Scientist: The target is a DUF86 domain-containing protein from Ignavibacteria, possibly just one domain of it, and the binder is a nanobody.

Target sequence: MGNEDRIRILHMIDAAVEALSFIDDVDKKIFSQSRILILSVIKDIEIIGEAASKISEETKLLYSEIPWKDIVGMRNRLIHGYFDVNINLVWNTTKNNLPPLIKSLKEIITKENE

Starting nanobody: QVQLVESGGGLVQPGGSLRLSCAASGFTLSEASMNWYRQVPGQGLEWVTSIGPSGIKIYADSVKGRFTVSRDNPKSTVSLQMNSLKPEDTGVYYCMAFQTRGSFEYHWGQGTQVTVSS

Where does it sit?

Colleague: On a mostly helical surface, where the target's Ile7, Leu10 and Ile109 lie near charged residues such as Arg6, Asp14 and Glu18. Numbering runs sequentially along each chain, without an antibody scheme. Every structure and outcome here is computed, and none is confirmed by experiment.

Scientist: The binder's Ile56, in CDR2, rests against the target's Leu10, Lys106 and Ile109. Should I expect I56V to leave binding intact, or change it?

Colleague: Change it for the better, by prediction, so it becomes the running best. Val56 keeps those partners and adds the target's Ile13, perhaps because the shorter side chain settles in more closely. Elsewhere, the binder's Tyr59 meets the target's Asn113, while its Phe104 leaves the target's Lys43 and Ile47.

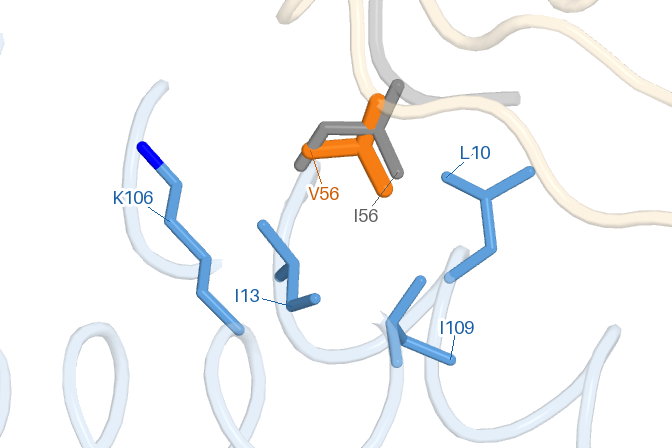
I56V beside the target's Leu10, Ile13, Lys106 and Ile109, with the old side chain gray, the new one orange and target residues blue. Each close-up shows one of several predicted models, with close polar atoms joined by dashes; the text follows the consensus of the predictions, so the two can differ.

Scientist: Ile58, also in CDR2, contacts the target's Arg6, Ile7, Leu10 and Ile109. Is I58Q expected to increase affinity?

Colleague: No, a large decrease is expected. The variant cannot be placed reliably on the target. A polar amide probably suits this largely hydrophobic patch poorly.

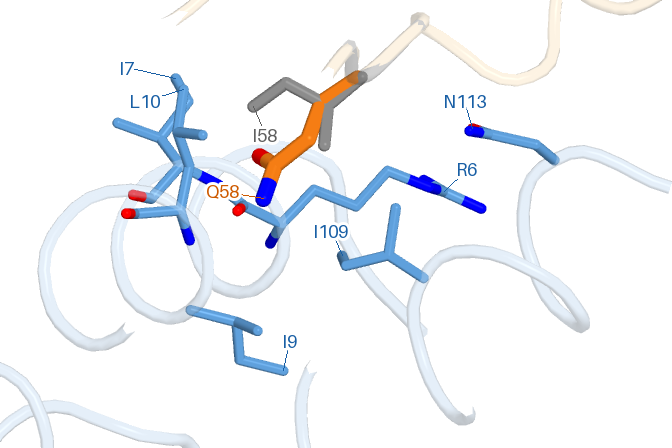
I58Q laid onto the earlier design's pose, with the target's Arg6, Ile7, Leu10 and Ile109.

Scientist: In CDR3, Arg101 lies against the target's Glu18 and forms a salt bridge with it. Would you expect R101Y to loosen the hold?

Colleague: Yes, the predicted hold loosens greatly, and no trustworthy arrangement emerges. Tyrosine cannot make that salt bridge, and its rigid ring may be hard to accommodate.

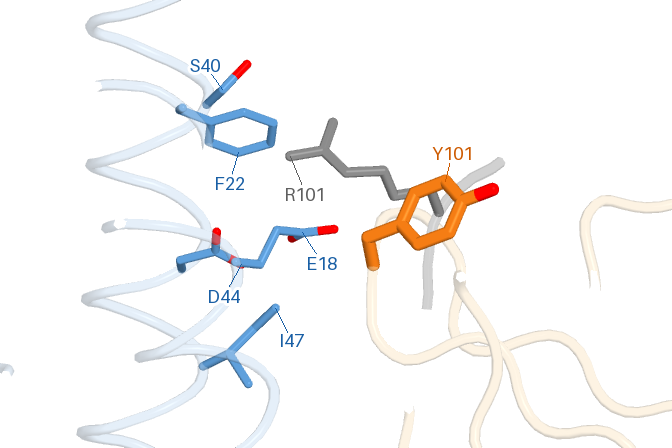
R101Y with the target's Glu18, Phe22 and Asp44.

Scientist: Pro53 in CDR2 leans on the target's Asp14. What consequence does P53R have for binding?

Colleague: Predicted binding becomes much stronger, so the running best now carries I56V and P53R. Arg53 stays against Asp14, hydrogen-bonds to it through its own backbone, also bonds to Asp14's backbone, and forms a salt bridge with the target's Glu18. The binder's Phe98 and Thr100 gain contact with the target's His11 and Ile47, respectively. Arginine likely helps by supplying both a backbone NH, which proline lacks, and a positive charge facing an acidic surface.

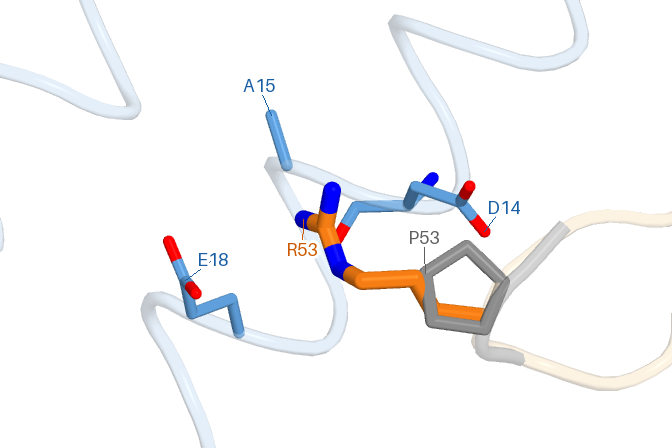
P53R with the target's Asp14, Ala15 and Glu18.

Scientist: Ser33 in CDR1 only grazes the target's His11 and Asp14. Would S33V disrupt binding?

Colleague: Yes, the model has it weakening. Val33 presses against the target's Leu10 and His11, and the binder's Arg53 gains a salt bridge to Asp14. But the binder's Trp47, Val56 and Thr100 lose the target's Arg6, Leu10 and Ile47, respectively. The extra bulk seems to cost contacts elsewhere.

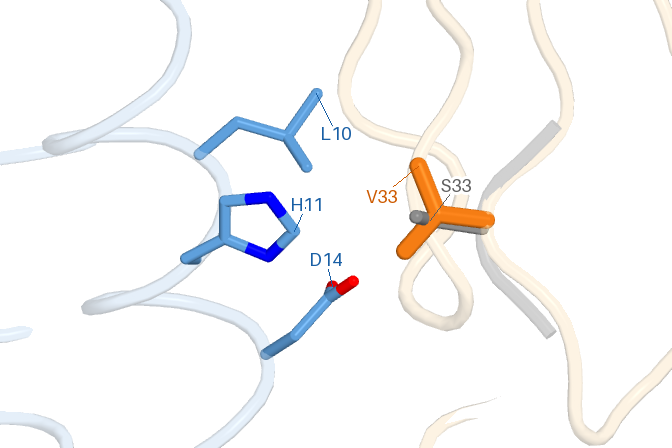
S33V with the target's Leu10, His11 and Asp14.

Scientist: Phe98 in CDR3 rests on the target's His11. Would ordering F98L give me a better binder than I have now?

Colleague: No, a worse one is predicted. Leu98 hardly reaches His11. It is still hydrophobic, but probably cannot replace the broad face of an aromatic ring.

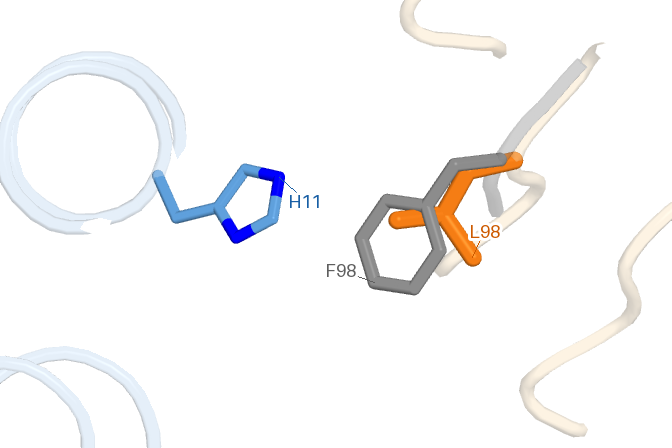
F98L with the target's His11.

Scientist: Ser54 in CDR2 hydrogen-bonds to the target's Asp14 through backbone and side chain. Should I expect S54G to preserve binding, or change it?

Colleague: Expect a change much for the worse, with the binder's placement left uncertain. Glycine removes the hydroxyl and makes the loop more flexible, either of which could undermine the grip on Asp14.

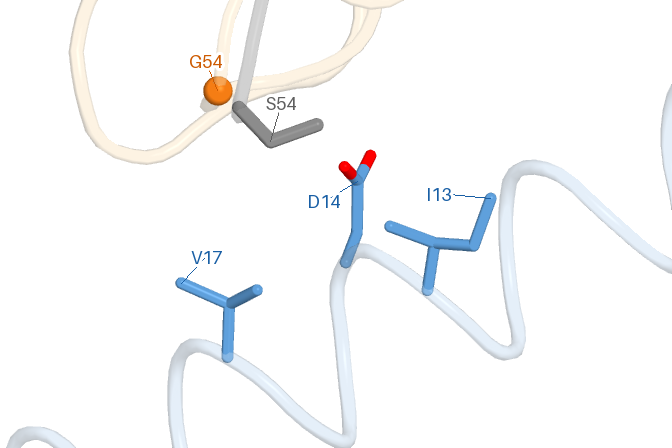
S54G with the target's Ile13, Asp14 and Val17.

Scientist: Is S54R, replacing that same partner of the target's Asp14, expected to increase affinity?

Colleague: No, a steep drop is expected, again without a dependable model of the complex. Although arginine complements an aspartate's charge, this spot appears to need a short hydrogen-bond donor.

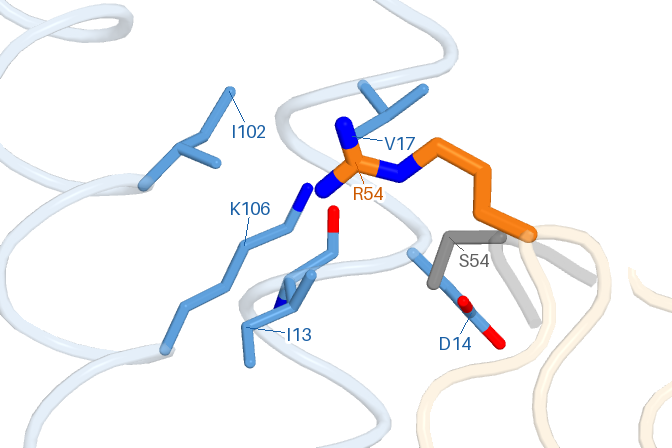
S54R laid onto the earlier design's pose, with the target's Ile13, Asp14, Val17 and Lys106.

Scientist: Gly52 in CDR2 just brushes the target's Leu10 and Asp14. Would you expect G52A to loosen the hold?

Colleague: Yes, considerably, in the prediction. Ala52 makes fuller contact with both, and the binder's Arg53 trades its bond to Asp14's backbone for a salt bridge with that residue. The binder's Val56, however, loses the target's Lys106 and Ile109. Even a methyl group may be enough to lever the loop out of place.

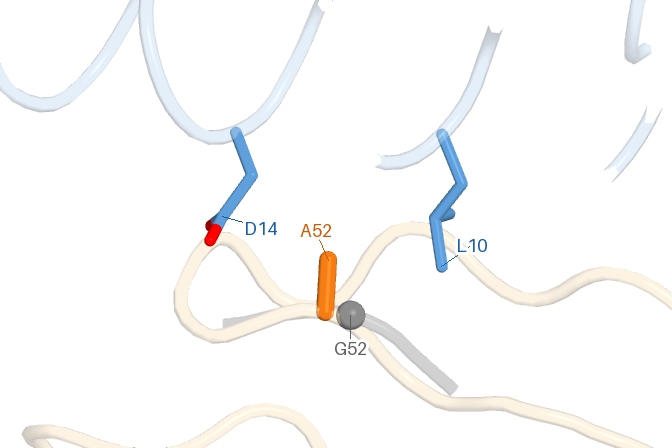
G52A with the target's Leu10 and Asp14.

Scientist: In the running best, the binder's Arg101 pairs with the target's Glu18 and touches its Phe22. What does R101H do to binding?

Colleague: Computed binding becomes weaker. His101 keeps only a faint contact with Glu18. Shorter and mostly neutral, it apparently replaces neither of arginine's interactions.

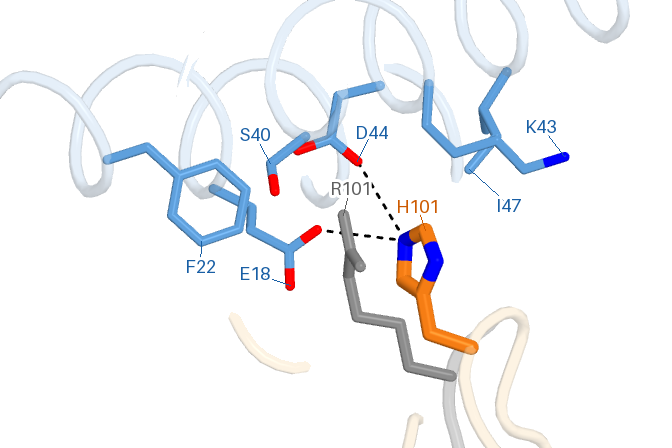
R101H with the target's Glu18, Phe22, Lys43 and Asp44.

Scientist: Would F98G, at the binder's ring against the target's His11, disrupt binding?

Colleague: Yes, severe disruption is predicted. Gly98 has no lasting contact with the target, and the binder shifts. Its Trp47 loses the target's Arg6, its Thr100 loses the target's Ile47, and its Arg53 loses the bond to Asp14's backbone. Taken with leucine, this suggests that the ring helps prop the binder in position.

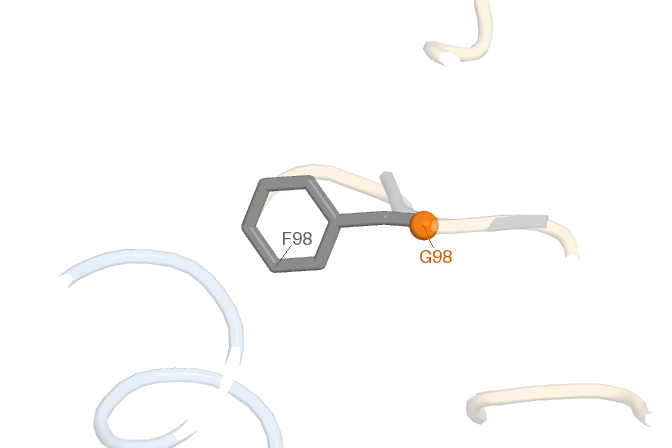
F98G with the old binder laid onto the new pose and no target residue near enough to draw.

Scientist: Would ordering R101K, where arginine meets the target's Glu18 and Phe22, give me a better binder?

Colleague: No, a far worse one by prediction. Lys101 finds no consistent partner, and the binder moves on the target. Positive charge alone seems insufficient, perhaps because lysine lacks arginine's reach and flat guanidinium group.

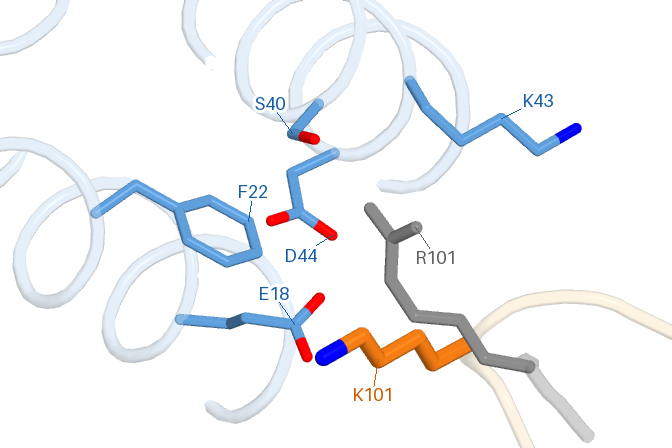
R101K with the target's Glu18, Phe22, Lys43 and Asp44.

Scientist: And R101I, replacing the same contacts with the target's Glu18 and Phe22? Should I expect binding to stay intact, or change?

Colleague: Expect it to stay about the same, so the running best keeps arginine. Ile101 lies against the target's Lys43 instead, while the binder's Arg53 swaps its bond to Asp14's backbone for a salt bridge with Asp14. These new contacts may offset the losses, so the salt bridge from position 101 looks replaceable.

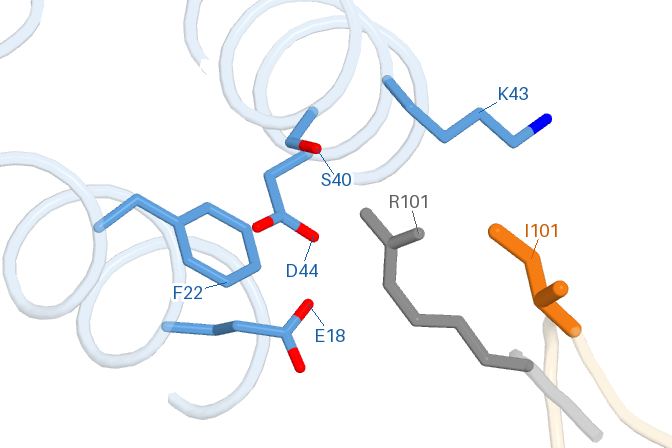
R101I with the target's Glu18, Phe22 and Lys43.

Scientist: Is I58V expected to increase affinity, where the binder's isoleucine meets the target's Arg6, Ile7, Leu10 and Ile109?

Colleague: No, a large decrease is expected, and the variant's position is unresolved. Valine is hydrophobic but a carbon shorter. Together with glutamine, that suggests the patch needs to be filled completely by a nonpolar side chain.

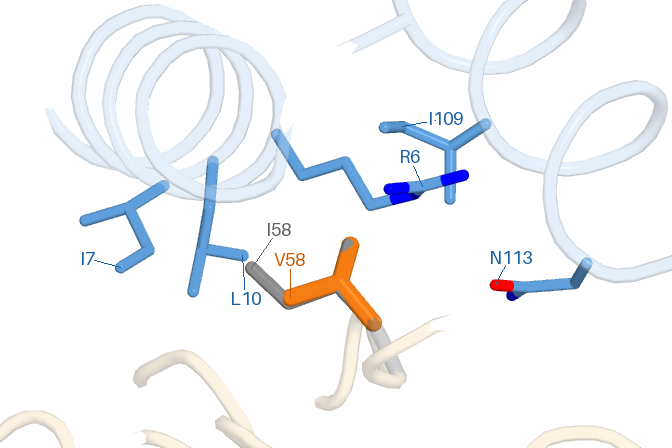
I58V laid onto the earlier design's pose, with the target's Arg6, Ile7, Leu10 and Ile109.

Scientist: Would you expect R101D, at the arginine contacting the target's Glu18 and Phe22, to loosen the hold?

Colleague: Yes, the modelled hold is much looser. Asp101 makes no stable contact, and the binder's Thr100 comes off the target's Ile47. A negative charge is plausibly repelled by the target's Glu18 and Asp44.

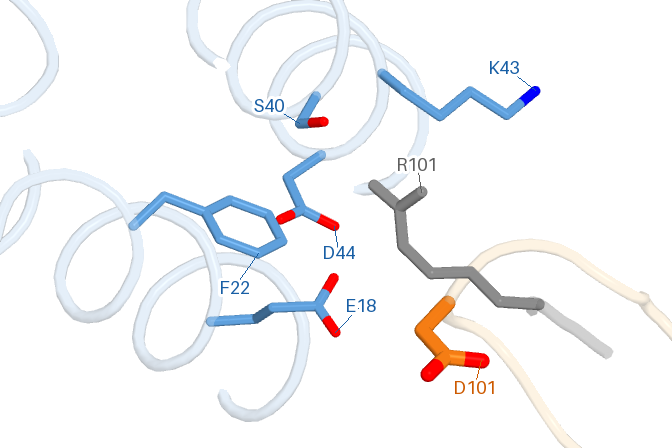
R101D with the target's Glu18, Phe22 and Asp44.

Scientist: The binder's Val56 nestles among the target's Leu10, Ile13, Lys106 and Ile109. What consequence does V56M have?

Colleague: Predicted binding becomes far weaker, with no reliable picture of the complex. Since valine also outperforms isoleucine, this hollow probably suits a compact side chain, and methionine is too long.

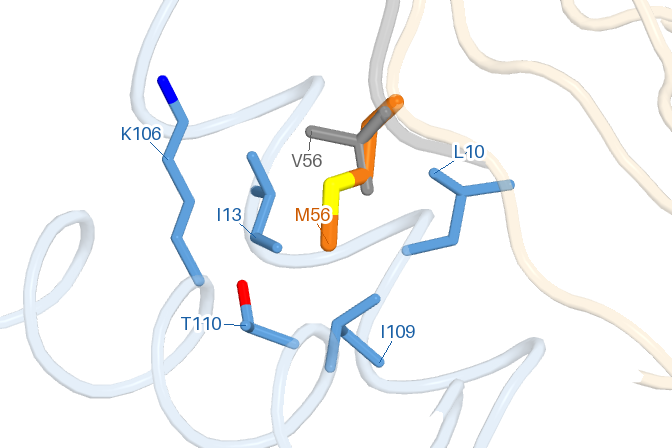
V56M laid onto the earlier design's pose, with the target's Leu10, Ile13, Lys106 and Ile109.

Scientist: Would S33R disrupt binding, where the binder's serine skims the target's His11 and Asp14?

Colleague: Yes, heavily, according to the prediction. Arg33 contacts the target's Leu10 and His11 and hydrogen-bonds to the latter, but the binder's Ser54 loses its side-chain bond to Asp14. As with valine, a larger residue seems to gain locally at its neighbours' expense.

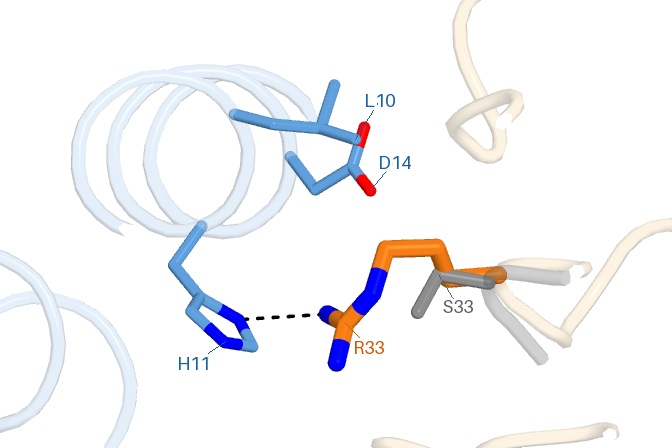
S33R with the target's Leu10, His11 and Asp14.

Scientist: Tyr59 in CDR2 lies against the target's Asn113. Would ordering Y59R give me a better binder?

Colleague: No, the prediction is a much worse one. Arg59 only glances off the target's Arg6 and Asn113, and the binder's Val56 loses the target's Ile109. The binder's Lys64 is no longer near the like-charged Arg6, but that relief seems not to compensate. Losing the ring while adding a positive charge near Arg6 may explain the drop.

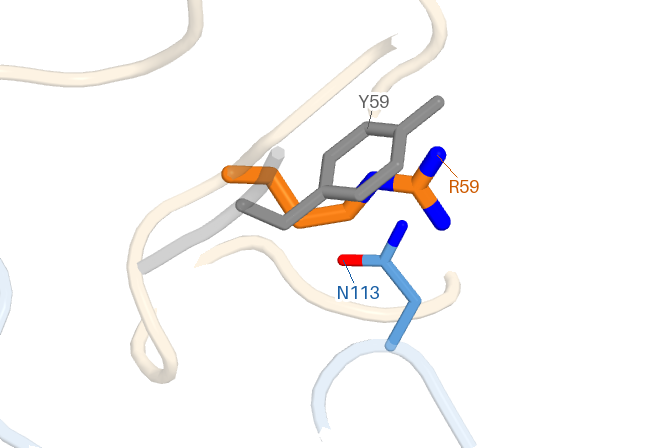
Y59R with the target's Asn113.

Scientist: The binder's Gly52 lightly touches the target's Leu10 and Asp14. Should I expect G52I to leave binding intact, or change it?

Colleague: Expect it to be much worse, with no credible placement on the target. This fits the alanine result: there appears to be no room for a side chain here.

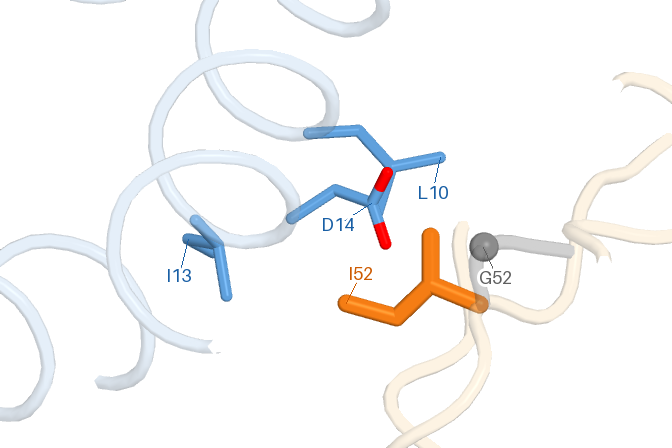
G52I with the target's Leu10, Ile13 and Asp14.

Scientist: Which design comes out best overall?

Colleague: The one carrying I56V and P53R. It is predicted to bind far better than the start, and its interface is modelled with confidence.

Its sequence is: QVQLVESGGGLVQPGGSLRLSCAASGFTLSEASMNWYRQVPGQGLEWVTSIGRSGVKIYADSVKGRFTVSRDNPKSTVSLQMNSLKPEDTGVYYCMAFQTRGSFEYHWGQGTQVTVSS

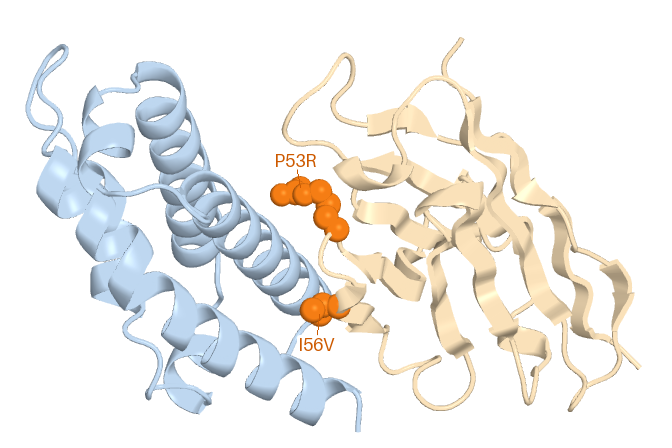
The whole final complex, with the target pale blue, the binder pale orange and the side chains that differ from the start as orange spheres.

Scientist: So what does this target want from a binder?

Colleague: The predictions favor a closely fitted CDR2. On the target's hydrophobic patch around Leu10 and Ile109, that means a compact valine at binder position 56 and a full isoleucine at 58. Facing the target's Asp14 and Glu18, they favor arginine at 53 and serine at 54, with glycine at 52 apparently allowing a close approach.

Around that core, they favor Tyr59 against the target's Asn113, Phe98 against its His11, and a small serine at 33. Position 101 does about equally well with arginine reaching the target's Glu18 or isoleucine reaching its Lys43, but poorly with tyrosine, histidine, lysine or aspartate. The framework's Trp47, Asp61 and Lys64 and CDR2's Lys57 also touch the target, though no variant tests them.

The predictions argue against added bulk at 33, 52, 54 and 56, against a shorter or polar residue at 58, and against giving up the rings at 59 and 98. They favor a new contact only when the surrounding interface can accommodate it.